# Reading the interface of a cytochrome c minibinder

The starting design is a helical minibinder of 92 residues that lays its fourth helix and C-terminal tail against cytochrome c from Sneathiella, with further contacts from its other helices. All complexes here are modelled, and the binding outcomes drawn from them are predictions, not measurements.

Target sequence: MKVMLTKTAVAMLAGAALFMGIATAHSESTGNAEADFRIAEMKKLGMNMGAIGKVAKGEMSYSDSLNDNAMQIAEIAANMGKLFPEGSGVEASRAKPEIWTEKDAFQKDIENLQAAATQLVAAVKTGDQAMIGAALKETGGTCGACHKQFRKPKD

Starting binder sequence: ENELYDLLDEIKENYAAGDYRGAGRTFRRFVEASERLFRKLGYSPELQKELDELVELFEELKRRGATRESIEEFISAMEDYMIALIPENPDW

Predicted complex (target, then binder):
């Protein structure tokens, strides 16, 4: 019974993946609405970083729409602390408990991100590819510093 | 990701200490860790291309000799690679 259901589910997923793969591409819920929202906001932040990155590398041309990408990064950065309410560090989340026990260190990483995001907005406004690239690297460094201290490794 | 950031910091420390052979060993570990991460994230030809470009840049740095400028260029390329990983690993 269980083996047959398992094999049937795998076969149906393989057959349905052509149509359902896009609809089921998202990770399953953590079971906590605050953690789920946090993950969605981090995805938006990362996508905006990636879009600016393509322009900084010369893979895409600068356009005024890049300012929207930078502003969204700054908006998410401004609200970063609100993404980590107490109780949202559920088992399915990768957030470390140190976020809530080492509050001063976490707040410092947030402030570093916020400062870098402000400089990124200013750099993108200039349209200068080199200035955009430098500001983006600084912003990415603040992302990495926080992730290194406060996010569990991916399983 | 976390491992990759630790390895990048170690590479910077290797170069700051003049330990170019150590930087090379640490970069090999960085490549291996990246490939393990790609298996967990699902293969991306774009990320693999980015990693391959880093490897090529490192090999060029070895052939031409390490200078302050060439080391800075390599580190900058590694930082660009870390940025390209961000949208592929959003889970918190």
């Amino acid at each position: 019974m269980k083996v047959m259901l398992t094999k049937t589910a795998v076969a149906m997923l393989a057959g349905a993946a052509l149509f359902m793969g896009i609809a089921t591409a998202h990770s399953e819920s953590t079971g906590n609405a605050e953690a789920d929202f946090r993950i969605a906001e981090m995805k938006k932040l990362g996508m905006n970083m990636g879009a600016i990155g393509k322009v900084a590398k010369g893979e895409m041309s600068y356009s005024d729409s890049l300012n929207d990408n930078a502003m969204q990064i700054a908006e998410i950065a401004a609200n970063m602390g609100k993404l980590f309410p107490e109780g949202s560090g559920v088992e399915a989340s990768r957030a470390k408990p140190e976020i809530w026990t080492e509050k001063d260190a976490f707040q410092k990483d947030i402030e570093n991100l916020q400062a870098a995001a402000t400089q990124l907005v200013a750099a993108v406004k200039t349209g200068d590819q080199a200035m955009i690239g430098a500001a983006l690297k600084e912003t990415g460094g603040t992302c990495g510093a926080c992730h290194k201290q406060f996010r569990k490794p991916k399983d | 990701e976390n491992e990759l950031y630790d390895l990048l910091d170690e590479i910077k420390e290797n170069y700051a200490a003049g330990d170019y052979r150590g930087a090379g060993r640490t970069f090999r570990r960085f490549v291996e860790a990246s490939e393990r991460l790609f298996r967990k994230l699902g293969y991306s030809p774009e990320l693999q291309k980015e990693l391959d470009e880093l490897v090529e840049l490192f090999e060029e740095l070895k052939r031409r000799g390490a200078t302050r400028e060439s080391i800075e260029e390599f580190i900058s390329a590694m930082e660009d690679y870390m940025i390209a990983l961000i949208p592929e690993n959003p889970d918190w």

The binder's helix 4 runs past target Gly46, Leu136 and Lys137, while helix 1 offers acidic side chains to target Lys148. The tail passes target Arg94, Arg151 and Lys154, ending at binder Trp92. Each variant makes one or more swaps in the template, the best binder so far.

## The C-terminal tail

What happens when the tail takes Pro90 to Ala, Asp91 to Glu and Trp92 to Ser together?

Prediction: The combination is predicted to be severely damaging, leaving no reliable binding pose. In the template, Pro90 rests on target Lys43, Asp91 pairs with target Lys154, and Trp92 fills a target pocket that includes Met42, Phe84, Ile99 and Phe150. Serine would probably leave that pocket empty, although its effect is not isolated.

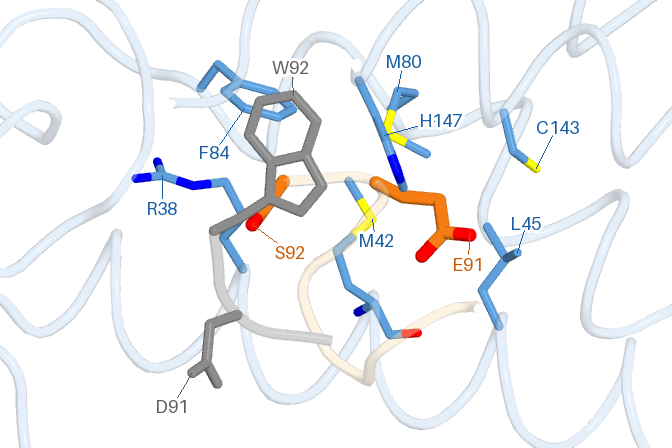
Trp92 to Ser and Asp91 to Glu are laid onto the template's pose, with old side chains gray, new ones orange, and target residues including Met42, Phe84 and His147 blue. Dashes in these pictures mark polar contacts in a single prediction; the text counts only contacts that most of the models share.

How does the single tail swap Asn89 to Tyr fare?

Prediction: It is expected to be damaging. Asn89 hydrogen-bonds to target Arg94 and, through its backbone, to target Arg151. The variant cannot be placed with confidence, perhaps because the ring is too bulky here.

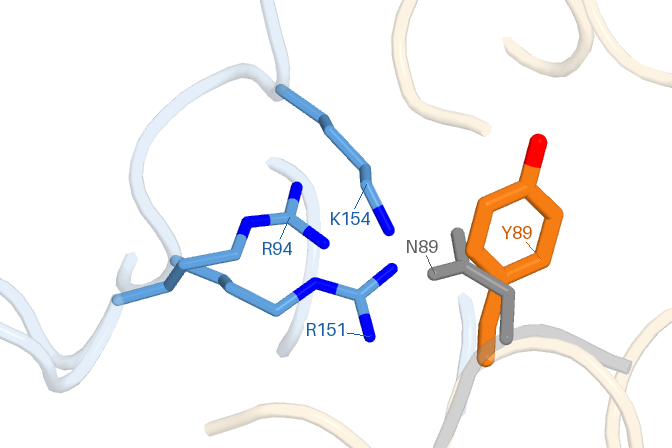
Asn89 to Tyr is shown beside target Arg94, Arg151 and Lys154.

What about Asn89 to His?

Prediction: Histidine is predicted to be highly damaging, again with an uncertain pose. Although polar, its ring may be unable to reproduce asparagine's hydrogen bond to target Arg94.

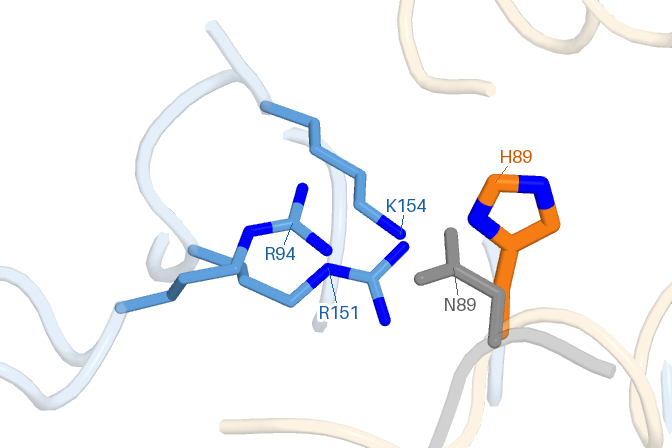
Asn89 to His appears with target Arg94, Arg151 and Lys154.

## The helical face and its neighbours

What follows from Leu41 to Phe in helix 2, Ser76 to Glu in helix 4 and Asp91 to Glu in the tail?

Prediction: This variant is predicted to be very damaging, and its placement is unresolved. In the template, Leu41 and Asp91 both engage target Lys154, and Ser76 hydrogen-bonds to target Lys137. Each swap adds bulk, which may disturb these contacts, but none can be blamed alone.

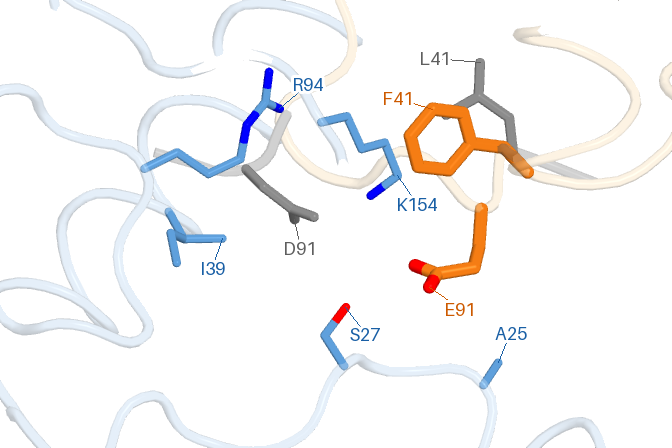
Asp91 to Glu and Leu41 to Phe are overlaid on the template's pose, with target Ile39, Arg94 and Lys154.

How does helix 4 respond to Ile83 to Tyr?

Prediction: The computed effect is strongly damaging, with no dependable pose. Ile83 sits against target Leu136 and Lys137, where a long ring with a polar tip may not fit.

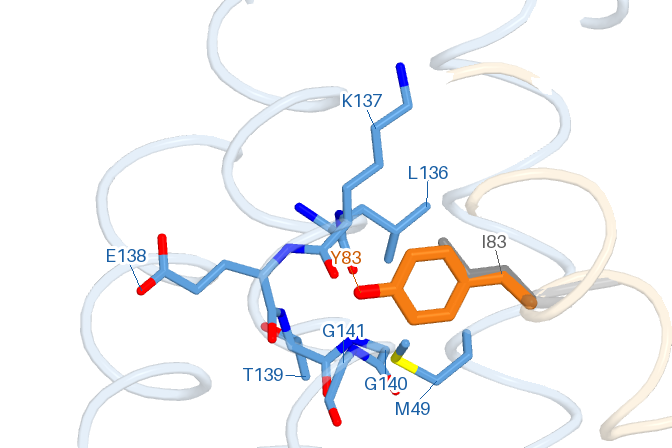
Ile83 to Tyr is laid onto the template's pose near target Met49, Leu136 and Lys137.

What does Asp80 to Phe do, one turn earlier?

Prediction: The swap is predicted to be strongly advantageous, and this variant becomes the template. Asp80 forms a salt bridge with target Lys137, whereas Phe80 nestles among target Ala56, Lys57, Gly133, Leu136 and Lys137. Lysines have long nonpolar stems, so covering this patch plausibly outweighs the lost charge pair. The tail also adjusts, gaining contacts with target Met42 and Lys43 and losing backbone hydrogen bonds to target Arg94.

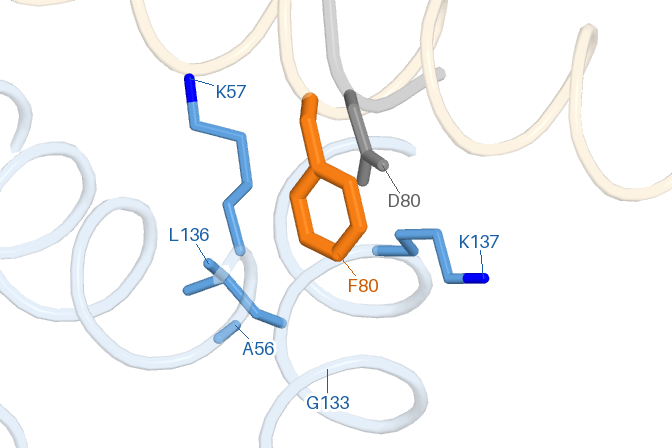
Asp80 to Phe is shown among target Ala56, Lys57, Gly133, Leu136 and Lys137.

What is the effect of Asn2 to Lys in helix 1?

Prediction: Lysine is predicted to be damaging. A hydrogen bond to the backbone of target Arg151 gives way to packing against target Lys148. Extra positive charge may also be unwelcome beside this basic stretch.

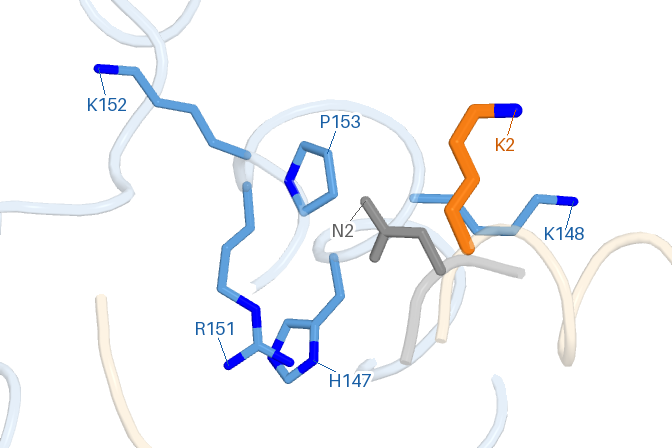
Asn2 to Lys appears beside target His147, Lys148 and Arg151.

How do Asn2 to Gln, Ile83 to Gly and Asp91 to Glu act together?

Prediction: They are predicted to be severely damaging, and no trustworthy pose emerges. The template uses these positions to contact target Arg151, Met49, Leu136 and Lys154, among others. Glycine removes a packing side chain and tends to loosen helices, but the other swaps may contribute.

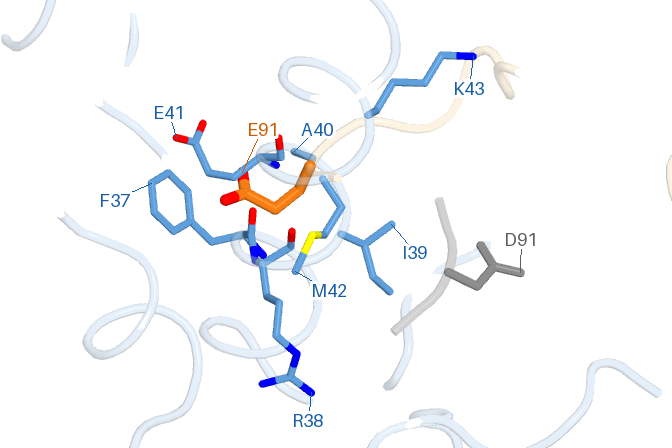
Asp91 to Glu is overlaid on the template's pose, with target Arg38, Ile39 and Met42.

What comes of Ile86 to Asn, near the end of helix 4?

Prediction: The modelled result is damaging. Ile86 lies against target Gly46 and Cys143, which asparagine only grazes. Glycine leaves the target's helix surface open, and a nonpolar side chain probably covers it better.

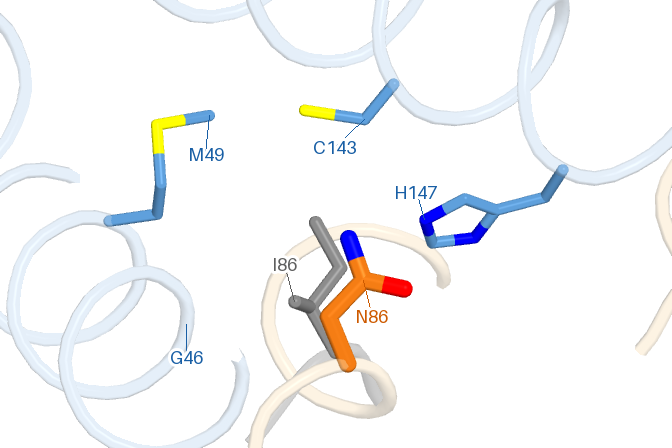
Ile86 to Asn is shown with target Gly46, Met49, Cys143 and His147.

## The two ends of the binder

How does the tail respond to Asn89 to Asp?

Prediction: Aspartate is predicted to be advantageous and joins Phe80 in the template. It keeps the backbone hydrogen bond to target Arg151 and forms salt bridges with target Arg94, Arg151 and Lys154. Unlike tyrosine or histidine, it preserves asparagine's size while adding a complementary charge, which likely explains the difference.

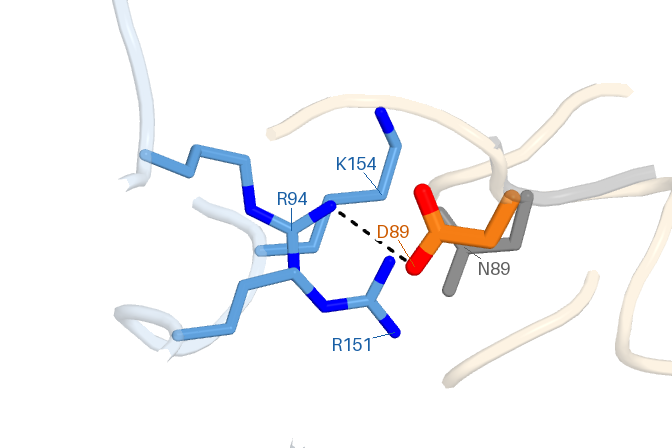
Asn89 to Asp is shown among target Arg94, Arg151 and Lys154.

What happens with Asn2 to Lys, Asp91 to Glu and Trp92 to Met?

Prediction: Together they are predicted to be damaging. Lys2 loses a hydrogen bond to the backbone of target Lys148, while Glu91 retains the salt bridge with target Lys154. Met92 still reaches target Phe84, Ile99 and Phe150 but gives up target Met42, Ala95, Cys146 and His147. An underfilled pocket may matter, though Asn2 to Lys is already unfavorable alone.

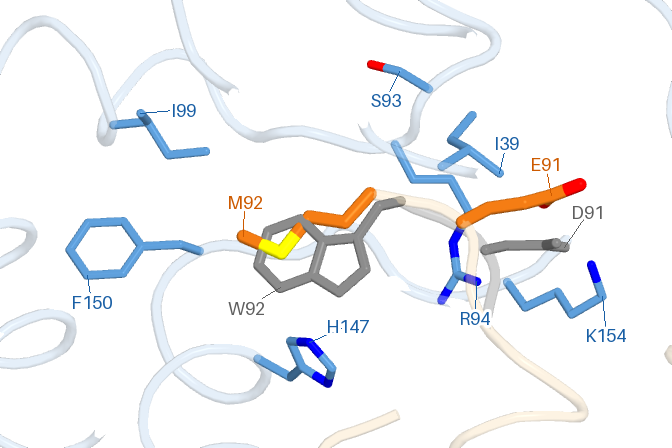
Trp92 to Met and Asp91 to Glu appear with target Ile99, His147, Phe150 and Lys154.

## Helix 4 and the surrounding rim

How does Ser76 to His fare?

Prediction: It is predicted to be highly damaging. Serine's hydrogen bond to target Lys137 is replaced by simple packing. This suggests a preference for a small polar group, but the contacts do not explain so large an effect.

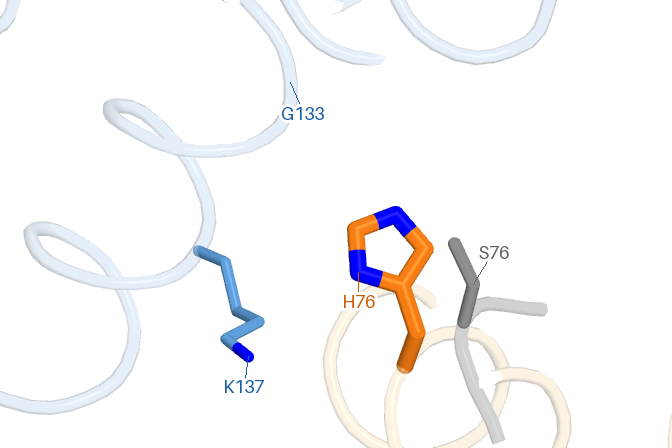
Ser76 to His is shown beside target Gly133 and Lys137.

What results from Glu1 to Gln at the N-terminus, Phe80 to Met and Asp89 to Tyr?

Prediction: The set is expected to be very damaging. Gln1 loses a salt bridge with target Arg151 and a hydrogen bond to target His147. Met80 covers only target Lys57 and Lys137, and Tyr89 trades aspartate's salt bridges for no lasting contact. These losses cannot be weighed separately.

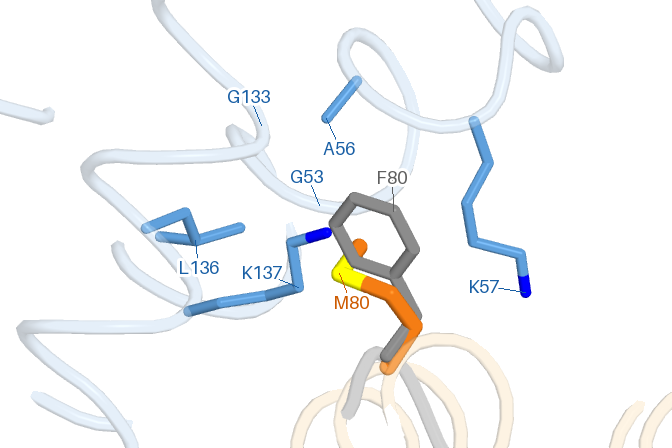
Phe80 to Met appears with target Ala56, Lys57, Leu136 and Lys137.

What about Phe80 to Trp?

Prediction: Tryptophan is predicted to be strongly damaging. It touches the same target residues as phenylalanine, but binder Ile83 loses target Met49 and binder Ile86 loses target Gly46. The larger ring may prop the rest of helix 4 away from the surface.

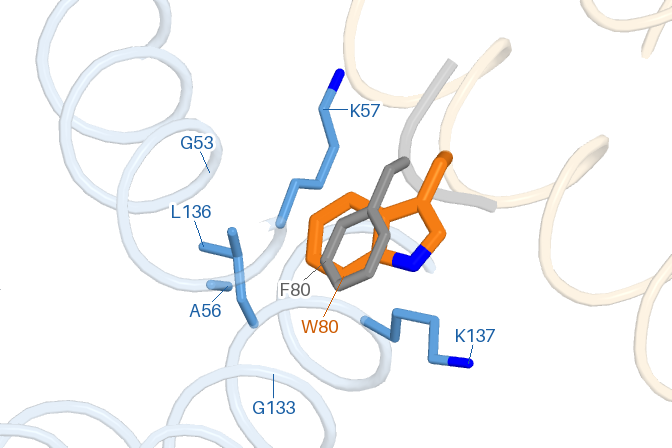
Phe80 to Trp is shown among target Ala56, Lys57, Gly133, Leu136 and Lys137.

How do Glu1 to Ser, Glu50 to Arg in helix 3 and Ile86 to Met act together?

Prediction: The combination is predicted to be advantageous, and all three swaps enter the template. Met86 keeps target Gly46 and Cys143 and also reaches target Met49. Arg50 pairs with target Glu59 but lies near like-charged target Lys57, reversing glutamate's situation. Ser1 gives up glutamate's polar contacts and merely brushes target Arg151. The wider nonpolar packing may help, but no swap can take sole credit.

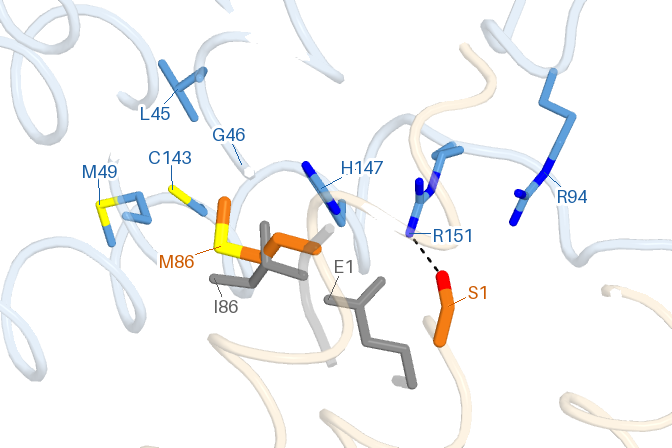
Ile86 to Met and Glu1 to Ser appear with target Gly46, Met49, Cys143 and Arg151.

What does Ile83 to Pro do?

Prediction: The computed outcome is severely damaging, with no reliable placement. Ile83 rests on target Met49 and Leu136. Proline lacks the backbone NH that a helix uses for hydrogen bonding, so it probably distorts helix 4 and spoils that packing.

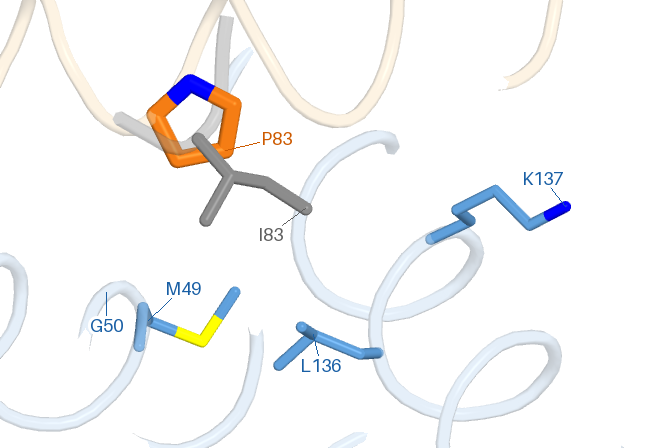
Ile83 to Pro is laid onto the template's pose near target Met49, Gly50, Leu136 and Lys137.

## The whole interface

The best design carries Glu1 to Ser, Glu50 to Arg, Asp80 to Phe, Ile86 to Met and Asn89 to Asp. It is predicted to bind far better than the start, with a confidently modelled interface.

Final binder sequence: SNELYDLLDEIKENYAAGDYRGAGRTFRRFVEASERLFRKLGYSPELQKRLDELVELFEELKRRGATRESIEEFISAMEFYMIALMPEDPDW

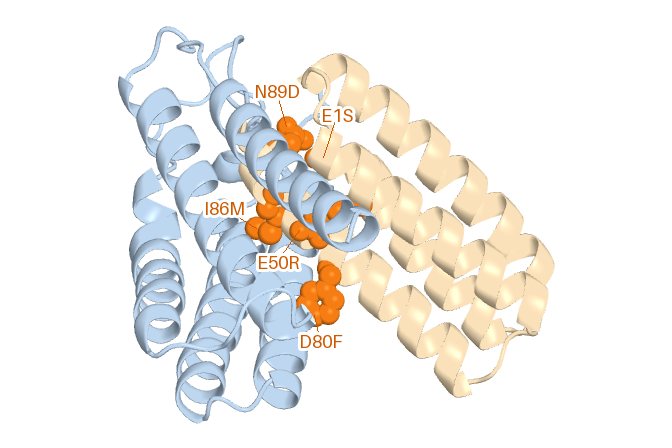
The final complex shows the target in pale blue and the binder in pale orange, with side chains that differ from the start as orange spheres.

The predictions favor a nonpolar stripe along the binder's helix 4: phenylalanine at 80 between target Ala56 and Leu136, isoleucine at 83 against target Met49 and Leu136, and methionine or isoleucine at 86 over target Gly46. In the tail, they favor aspartate at 89 among the target's basic residues. They also support keeping binder Asp91 beside target Lys154 and binder Trp92 in its pocket, although these are only changed in combinations. Binder Asn2 and Ser76 supply hydrogen bonds at the edges.

The modelled outcomes argue against rings at binder positions 76, 83 and 89, tryptophan at 80, lysine at 2, asparagine at 86 and helix breakers at 83. This target appears to reward nonpolar coverage and complementary charge when the side chain also fits the available space.